How can a small protein grip a surface where greasy side chains lie among charged ones? Exposed leucines invite nonpolar packing, but the arginines and acids beside them are costly to strip of water unless they find polar partners. This is the problem posed by the carrier domain of phthioceranic/hydroxyphthioceranic acid synthase from Mycobacterium bovis. All structures and binding effects described here come from computation, not from experiments at the bench.

Target sequence: DEWPARLRQLVAEQVSLILRRTVDPDRPLPEYGLDSLGALELRTRIETETGIRLAPKNVSATVRGLADHLYEQLAPDDAPAAALSSQ

Starting binder, a helical miniprotein of 87 residues: SSKREKALDRLRSSLRKKLKDFPKDIREKLVDKFIDFFKEEIEEEDDSEEAEKERLDFIDDAVKSLKKKSDEEIEEIVDILVAADNQ

Here is the predicted structure of the unmutated complex.
Amino acid sequence: DEWPARLRQLVAEQVSLILRRTVDPDRPLPEYGLDSLGALELRTRIETETGIRLAPKNVSATVRGLADHLYEQLAPDDAPAAALSSQ
Amino acid sequence: SSKREKALDRLRSSLRKKLKDFPKDIREKLVDKFIDFFKEEIEEEDDSEEAEKERLDFIDDAVKSLKKKSDEEIEEIVDILVAADNQ
């Protein structure tokens, strides 16, 4: 199952574009100086790349947590979750 | 709440200053779009005082961040938001 790793790489790349550095995927992004505008920018970039609008109530503070949240959104509770895996 | 509306008004004022070189009708549309994104980000089911304080801090953090951004950095964020909206 390559999708969790692919999503972590995608999120890490978007974060690095905003913060101009690589980050520890398990360290909270505010520790690297991500502020409210940076968070808005990150959400917008991820939506553009994935088509997934991030819900505020499920926001994670780490690259890993955010990627895991995105993976959950790609495999919805209903019938078409298998379509994403069968690719 | 009245405190949340006052914080959003401070954000509006800060945005207008940073977007002063845009034509007025375009500036106001961009300000509205920014504010709508922030309202969506702070939309919560949790009514606790701690959650509301976090919302207010999130908005005020954006005001502080805007003061530090160059005109070029602001234009980049605007471009990202406009591109996402045109999807």

At the start, binder helices 2, 3 and 4 meet the target around its Ser36, Leu37 and Leu40, with salt bridges to its Arg43 and Arg53. Each step makes a substitution in the binder and is compared with the running best. Only a positive result is carried forward.

Step 1. What does Leu66→Glu do in binder helix 3?

Prediction: The effect is negative. Glutamate still lies against target Leu37, but the pose shifts, and binder Phe38 leaves target Leu37 and Leu40. A charge probably makes a poor neighbour for this nonpolar patch.

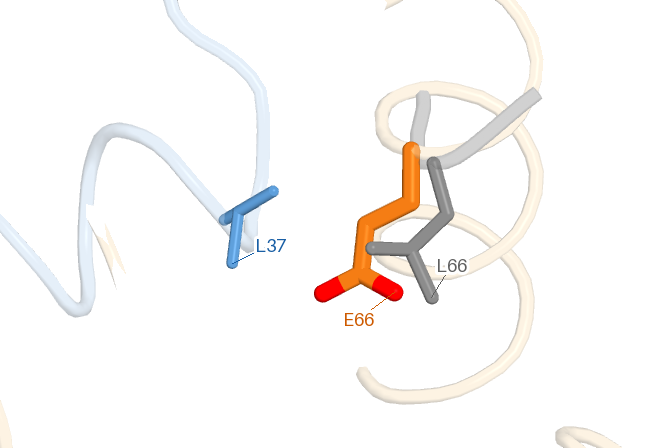
Leu66→Glu beside target Leu37, with the old side chain gray, the new one orange and the target's residues blue. Throughout, dashed lines are the polar contacts of just the one model drawn; the description keeps to bonds found in a majority of the models.

Step 2. How does Leu66→Phe fare at the same position?

Prediction: Negative, and the model cannot place the binder with confidence. There are no reliable new contacts to interpret. Taken with glutamate, this suggests that packing against target Leu37 calls for leucine's shape as well as its nonpolar character.

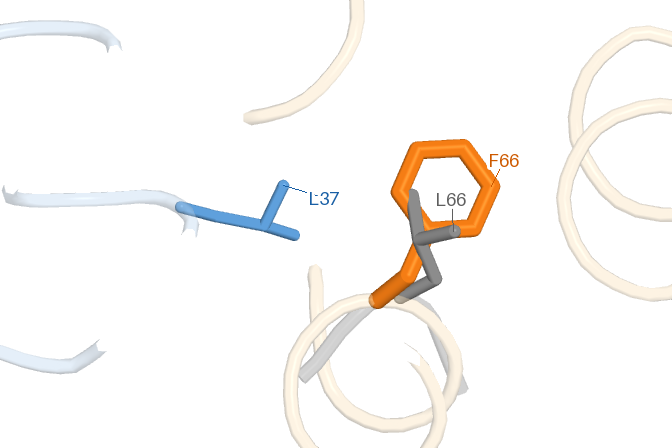
Leu66→Phe with target Leu37.

Step 3. What follows from Glu76→Gln in binder helix 4?

Prediction: The effect is positive, and Gln76 is carried forward. Glutamate had no consistent target contact, whereas glutamine hydrogen-bonds to Arg20 in a target loop. That bond may help, as may removing a negative charge from a helix that passes near target Glu41.

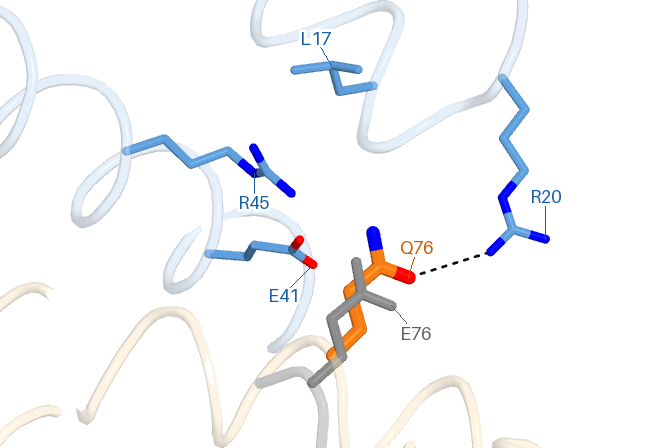
Glu76→Gln with target Leu17, Arg20, Glu41 and Arg45.

Step 4. What about Ile80→Thr, also in helix 4?

Prediction: The effect is neutral. Isoleucine rested on target Thr44 and Arg45, while threonine rests on target Glu41 and Thr44. This fairly polar stretch seems to accept either branched side chain.

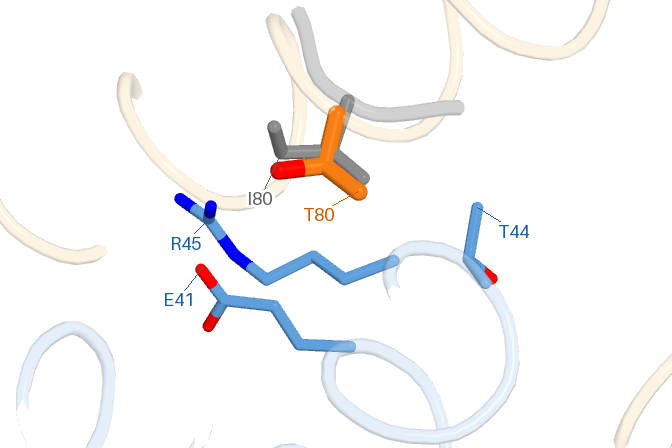
Ile80→Thr with target Glu41, Thr44 and Arg45.

Step 5. What happens with Glu41→Asp in binder helix 2?

Prediction: There is no appreciable effect. Glutamate packed against target Pro56, which the shorter aspartate only grazes. Binder Phe37 now reaches that proline, and binder Asp36 pairs with target Arg43 and Arg53, perhaps offsetting lost packing on target Leu37.

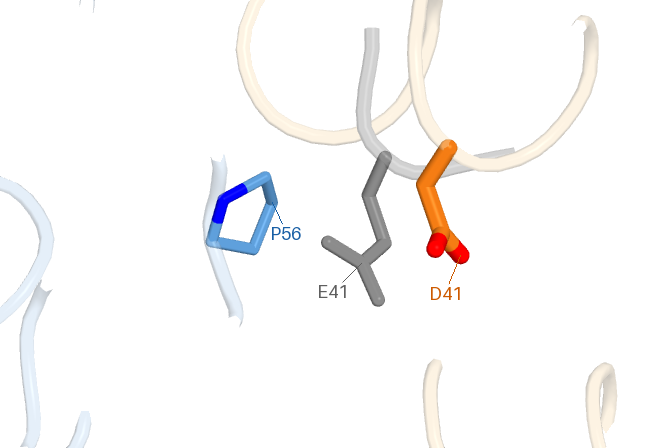
Glu41→Asp near target Pro56, with the old binder overlaid on the new pose.

Step 6. How does Leu81→Glu play out in helix 4?

Prediction: Neutral, although the pose shifts. In the running best, leucine only brushes target Thr44, and glutamate makes no lasting contact. The charge is probably tolerated because it can remain in water.

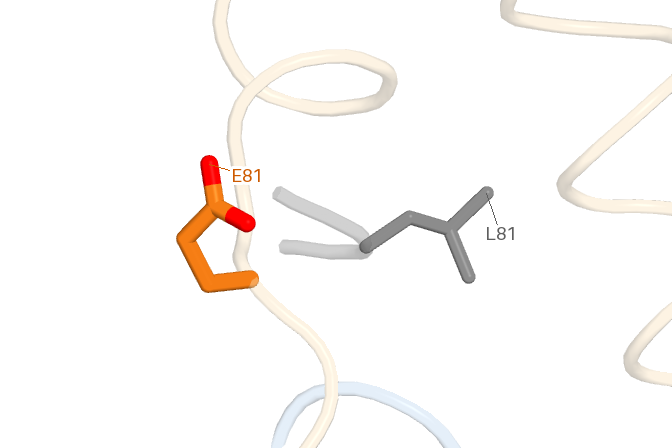
Leu81→Glu, with the old binder overlaid on the new pose and no target residue near enough to draw.

Step 7. What comes of Ser65→His in helix 3?

Prediction: The effect is negligible. Histidine preserves serine's hydrogen bond to target Asp35 and its contact with target Leu37, and also packs against the aspartate. Either side chain can donate a hydrogen bond, which may be what this position needs.

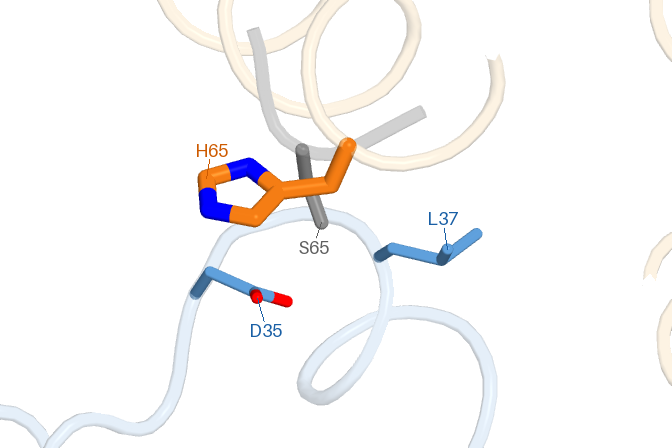
Ser65→His with target Asp35 and Leu37.

Step 8. What does Glu40→Leu do in helix 2?

Prediction: A negative effect. Glutamate formed salt bridges with target Arg43 and Arg53, whereas leucine merely skims target Arg53 and Pro56. A hydrocarbon cannot balance the arginines' charge, which probably accounts for the setback.

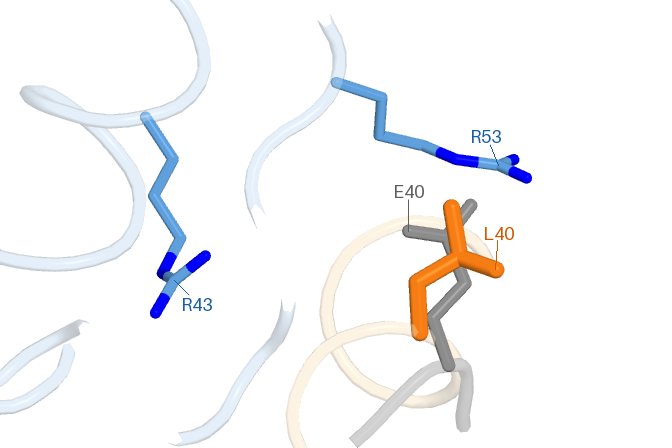
Glu40→Leu with target Arg43 and Arg53.

Step 9. How does Phe38→Gln fare in the same helix?

Prediction: The effect is neutral. The ring lay on target Leu37 and Leu40, and glutamine finds no stable partner. Binder Leu81 now packs against target Leu40 and binder Phe37 against target Pro56, so other nonpolar groups may compensate.

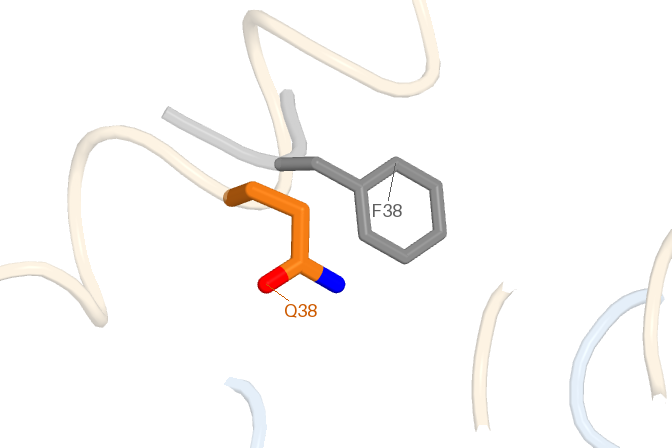
Phe38→Gln, with the old binder overlaid on the new pose and no target residue within drawing range.

Step 10. What follows from Leu81→Asp in helix 4?

Prediction: Essentially no effect, with a shifted pose. Like leucine, aspartate makes only glancing contact with target Thr44. Both acids are thus tolerated here, though each comes with a rearranged interface in which binder Phe34 and Phe38 leave target Leu37.

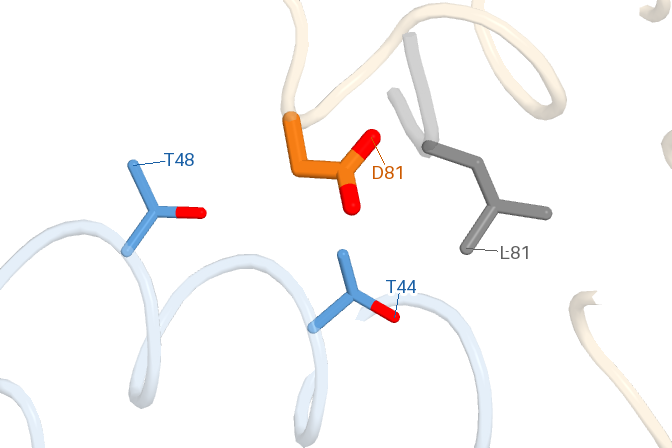
Leu81→Asp near target Thr44 and Thr48, with the old binder overlaid on the new pose.

Step 11. What happens with Asp61→Thr in helix 3?

Prediction: The effect comes out negative. Aspartate hydrogen-bonded to the backbone and side chain of target Ser36, despite sitting near the like charge of target Asp35. Threonine hardly reaches either residue. Losing the hydrogen bonds apparently costs more than relieving the repulsion saves.

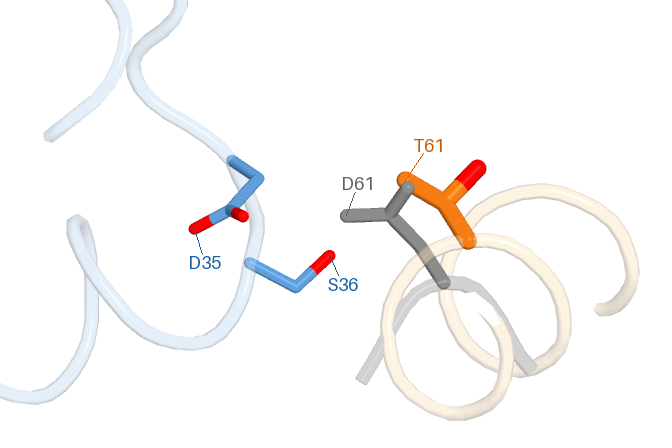
Asp61→Thr with target Asp35 and Ser36.

Step 12. What about Leu81→Val in helix 4?

Prediction: Negative. Valine exchanges leucine's faint contact with target Thr44 for packing on target Leu40, while binder Ile80 loses target Thr44. These contacts do not clearly explain why valine fares worse than the acids. Its branching close to the backbone, which helices tend to disfavor, may contribute.

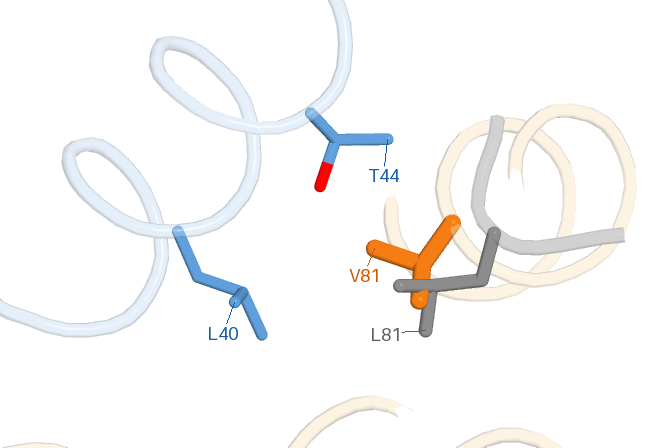
Leu81→Val with target Leu40 and Thr44.

Step 13. How does Asp61→Asn play out in helix 3?

Prediction: The net effect is neutral. The pose shifts, but asparagine retains the hydrogen bonds to target Ser36 and removes the like-charge encounter with target Asp35. Set beside threonine, this suggests that hydrogen-bond geometry matters more here than charge.

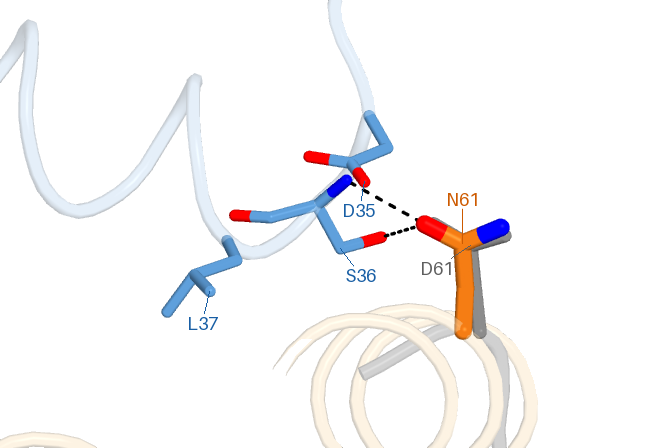
Asp61→Asn with target Asp35, Ser36 and Leu37.

Step 14. What does Phe58→Asn do, a turn earlier in helix 3?

Prediction: This substitution has a negative effect. The backbone hydrogen bond to target Ser36 survives, but the ring's packing on target Ser36 and Ala39 disappears. Binder Asp61 also loses its bond to that serine's backbone, so the ring may help hold the neighbouring polar contacts in place.

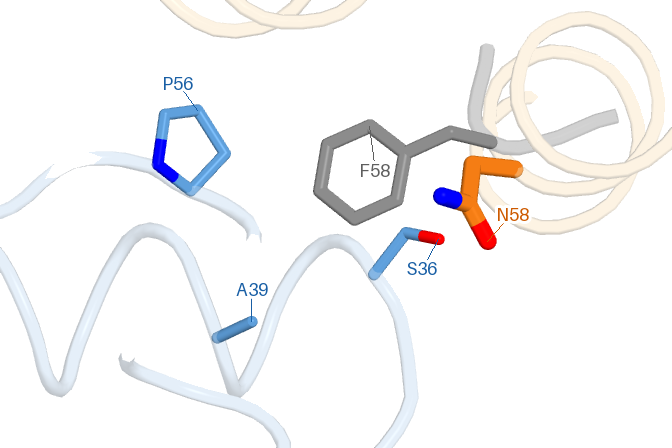
Phe58→Asn with target Ser36, Ala39 and Pro56.

Step 15. What comes of Ala62→Gly in the same helix?

Prediction: Positive, so Gly62 joins Gln76 in the running best. Alanine packed against target Leu37 and made a backbone hydrogen bond involving target Ser36, while glycine scarcely contacts either. Binder Leu81 gains target Leu40, and binder Gln76 loses its bond to target Arg20. The contacts do not readily explain the gain, though removing a methyl group may let the surfaces settle together.

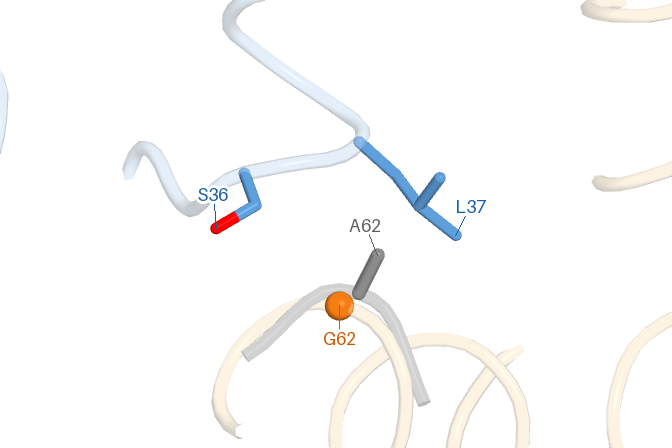
Ala62→Gly with target Ser36 and Leu37.

Step 16. How does Phe37→Gln fare in helix 2?

Prediction: The effect is negative. The ring spanned target Ala39, Leu40 and Arg43, but glutamine only brushes the latter two. Binder Glu40 also loses its salt bridge to target Arg43. A broad nonpolar face probably suits this spot, covering the leucine and the arginine's hydrocarbon stem together.

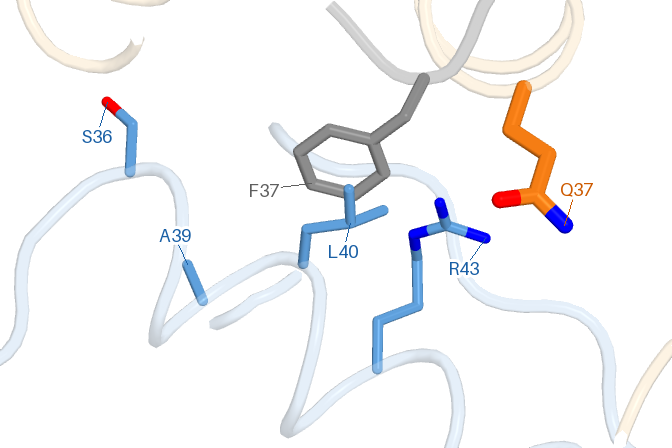
Phe37→Gln with target Ser36, Ala39, Leu40 and Arg43.

Step 17. What follows from Glu41→Ala in binder helix 2?

Prediction: A positive effect, and Ala41 is carried forward. In the running best, glutamate paired with target Arg43 and packed on target Pro56. Alanine gives up the salt bridge but keeps the packing, and binder Phe37 reaches the proline too. Since aspartate brought no gain, being small and nonpolar seems more useful here than simply being shorter.

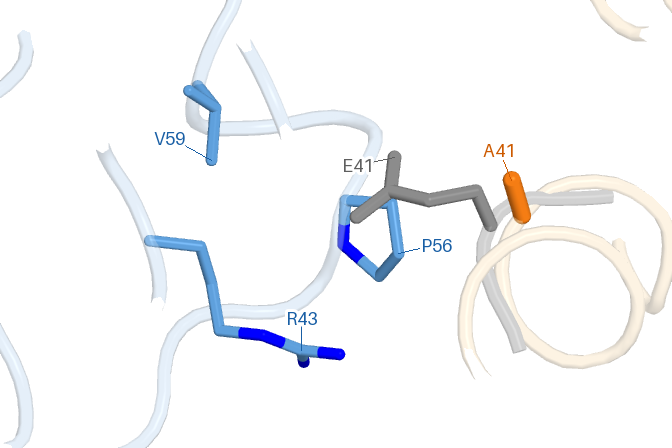
Glu41→Ala with target Arg43, Pro56 and Val59.

Step 18. What happens with Glu40→Asp in helix 2?

Prediction: The effect is strongly negative. Aspartate keeps the salt bridge to target Arg43 but loses glutamate's bridge to target Arg53 and its packing on target Pro56. Together with leucine, this suggests that the position needs both charge and reach. The drop may be larger here because binder position 41 no longer supplies a nearby acid.

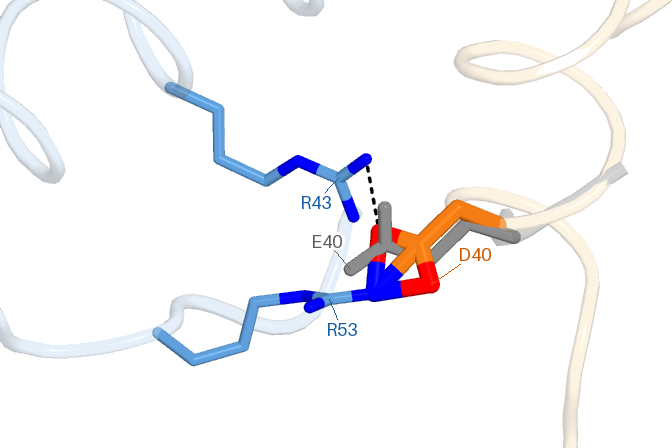
Glu40→Asp with target Arg43 and Arg53, with the old binder overlaid on the new pose.

The best design overall carries Glu41→Ala/Ala62→Gly/Glu76→Gln. It is predicted to be far better than the start, with a confidently modelled interface.

Final binder sequence: SSKREKALDRLRSSLRKKLKDFPKDIREKLVDKFIDFFKEAIEEEDDSEEAEKERLDFIDDGVKSLKKKSDEEIEQIVDILVAADNQ

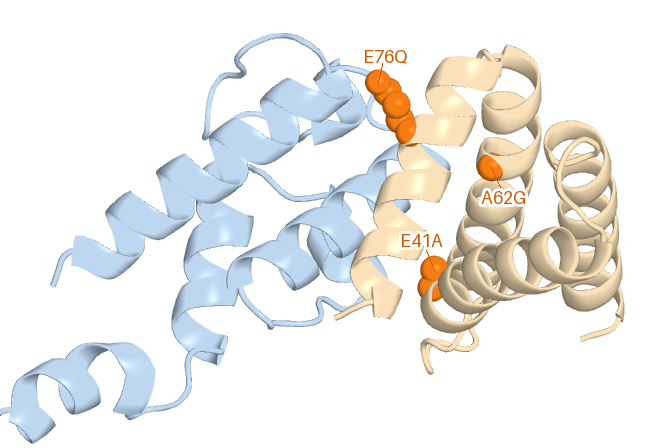
The final complex, with the target pale blue, the binder pale orange and side chains that differ from the start as orange spheres.

What does this target want from a binder? The predictions favor nonpolar cover for its Ser36 to Leu40 stretch, with aromatic rings at binder positions 37 and 58 and leucine at 66. Binder Phe34 and Phe38 add to that cover, although Phe38 appears replaceable. They also favor well-placed polar partners: glutamate at binder position 40 for target Arg43 and Arg53, aspartate or asparagine at 61 for target Ser36, and a hydrogen-bond donor at 65 for target Asp35.

Small residues are preferred at binder positions 41 and 62, facing target Pro56 and Leu37. Glutamine is preferred to glutamate at 76, even though its bond to target Arg20 does not persist. Binder positions 80 and 81 are more forgiving, apart from valine at 81. The predictions argue against charge or an aromatic ring at 66, polar amides at 37 and 58, threonine at 61 and, above all, shortening the acid at 40.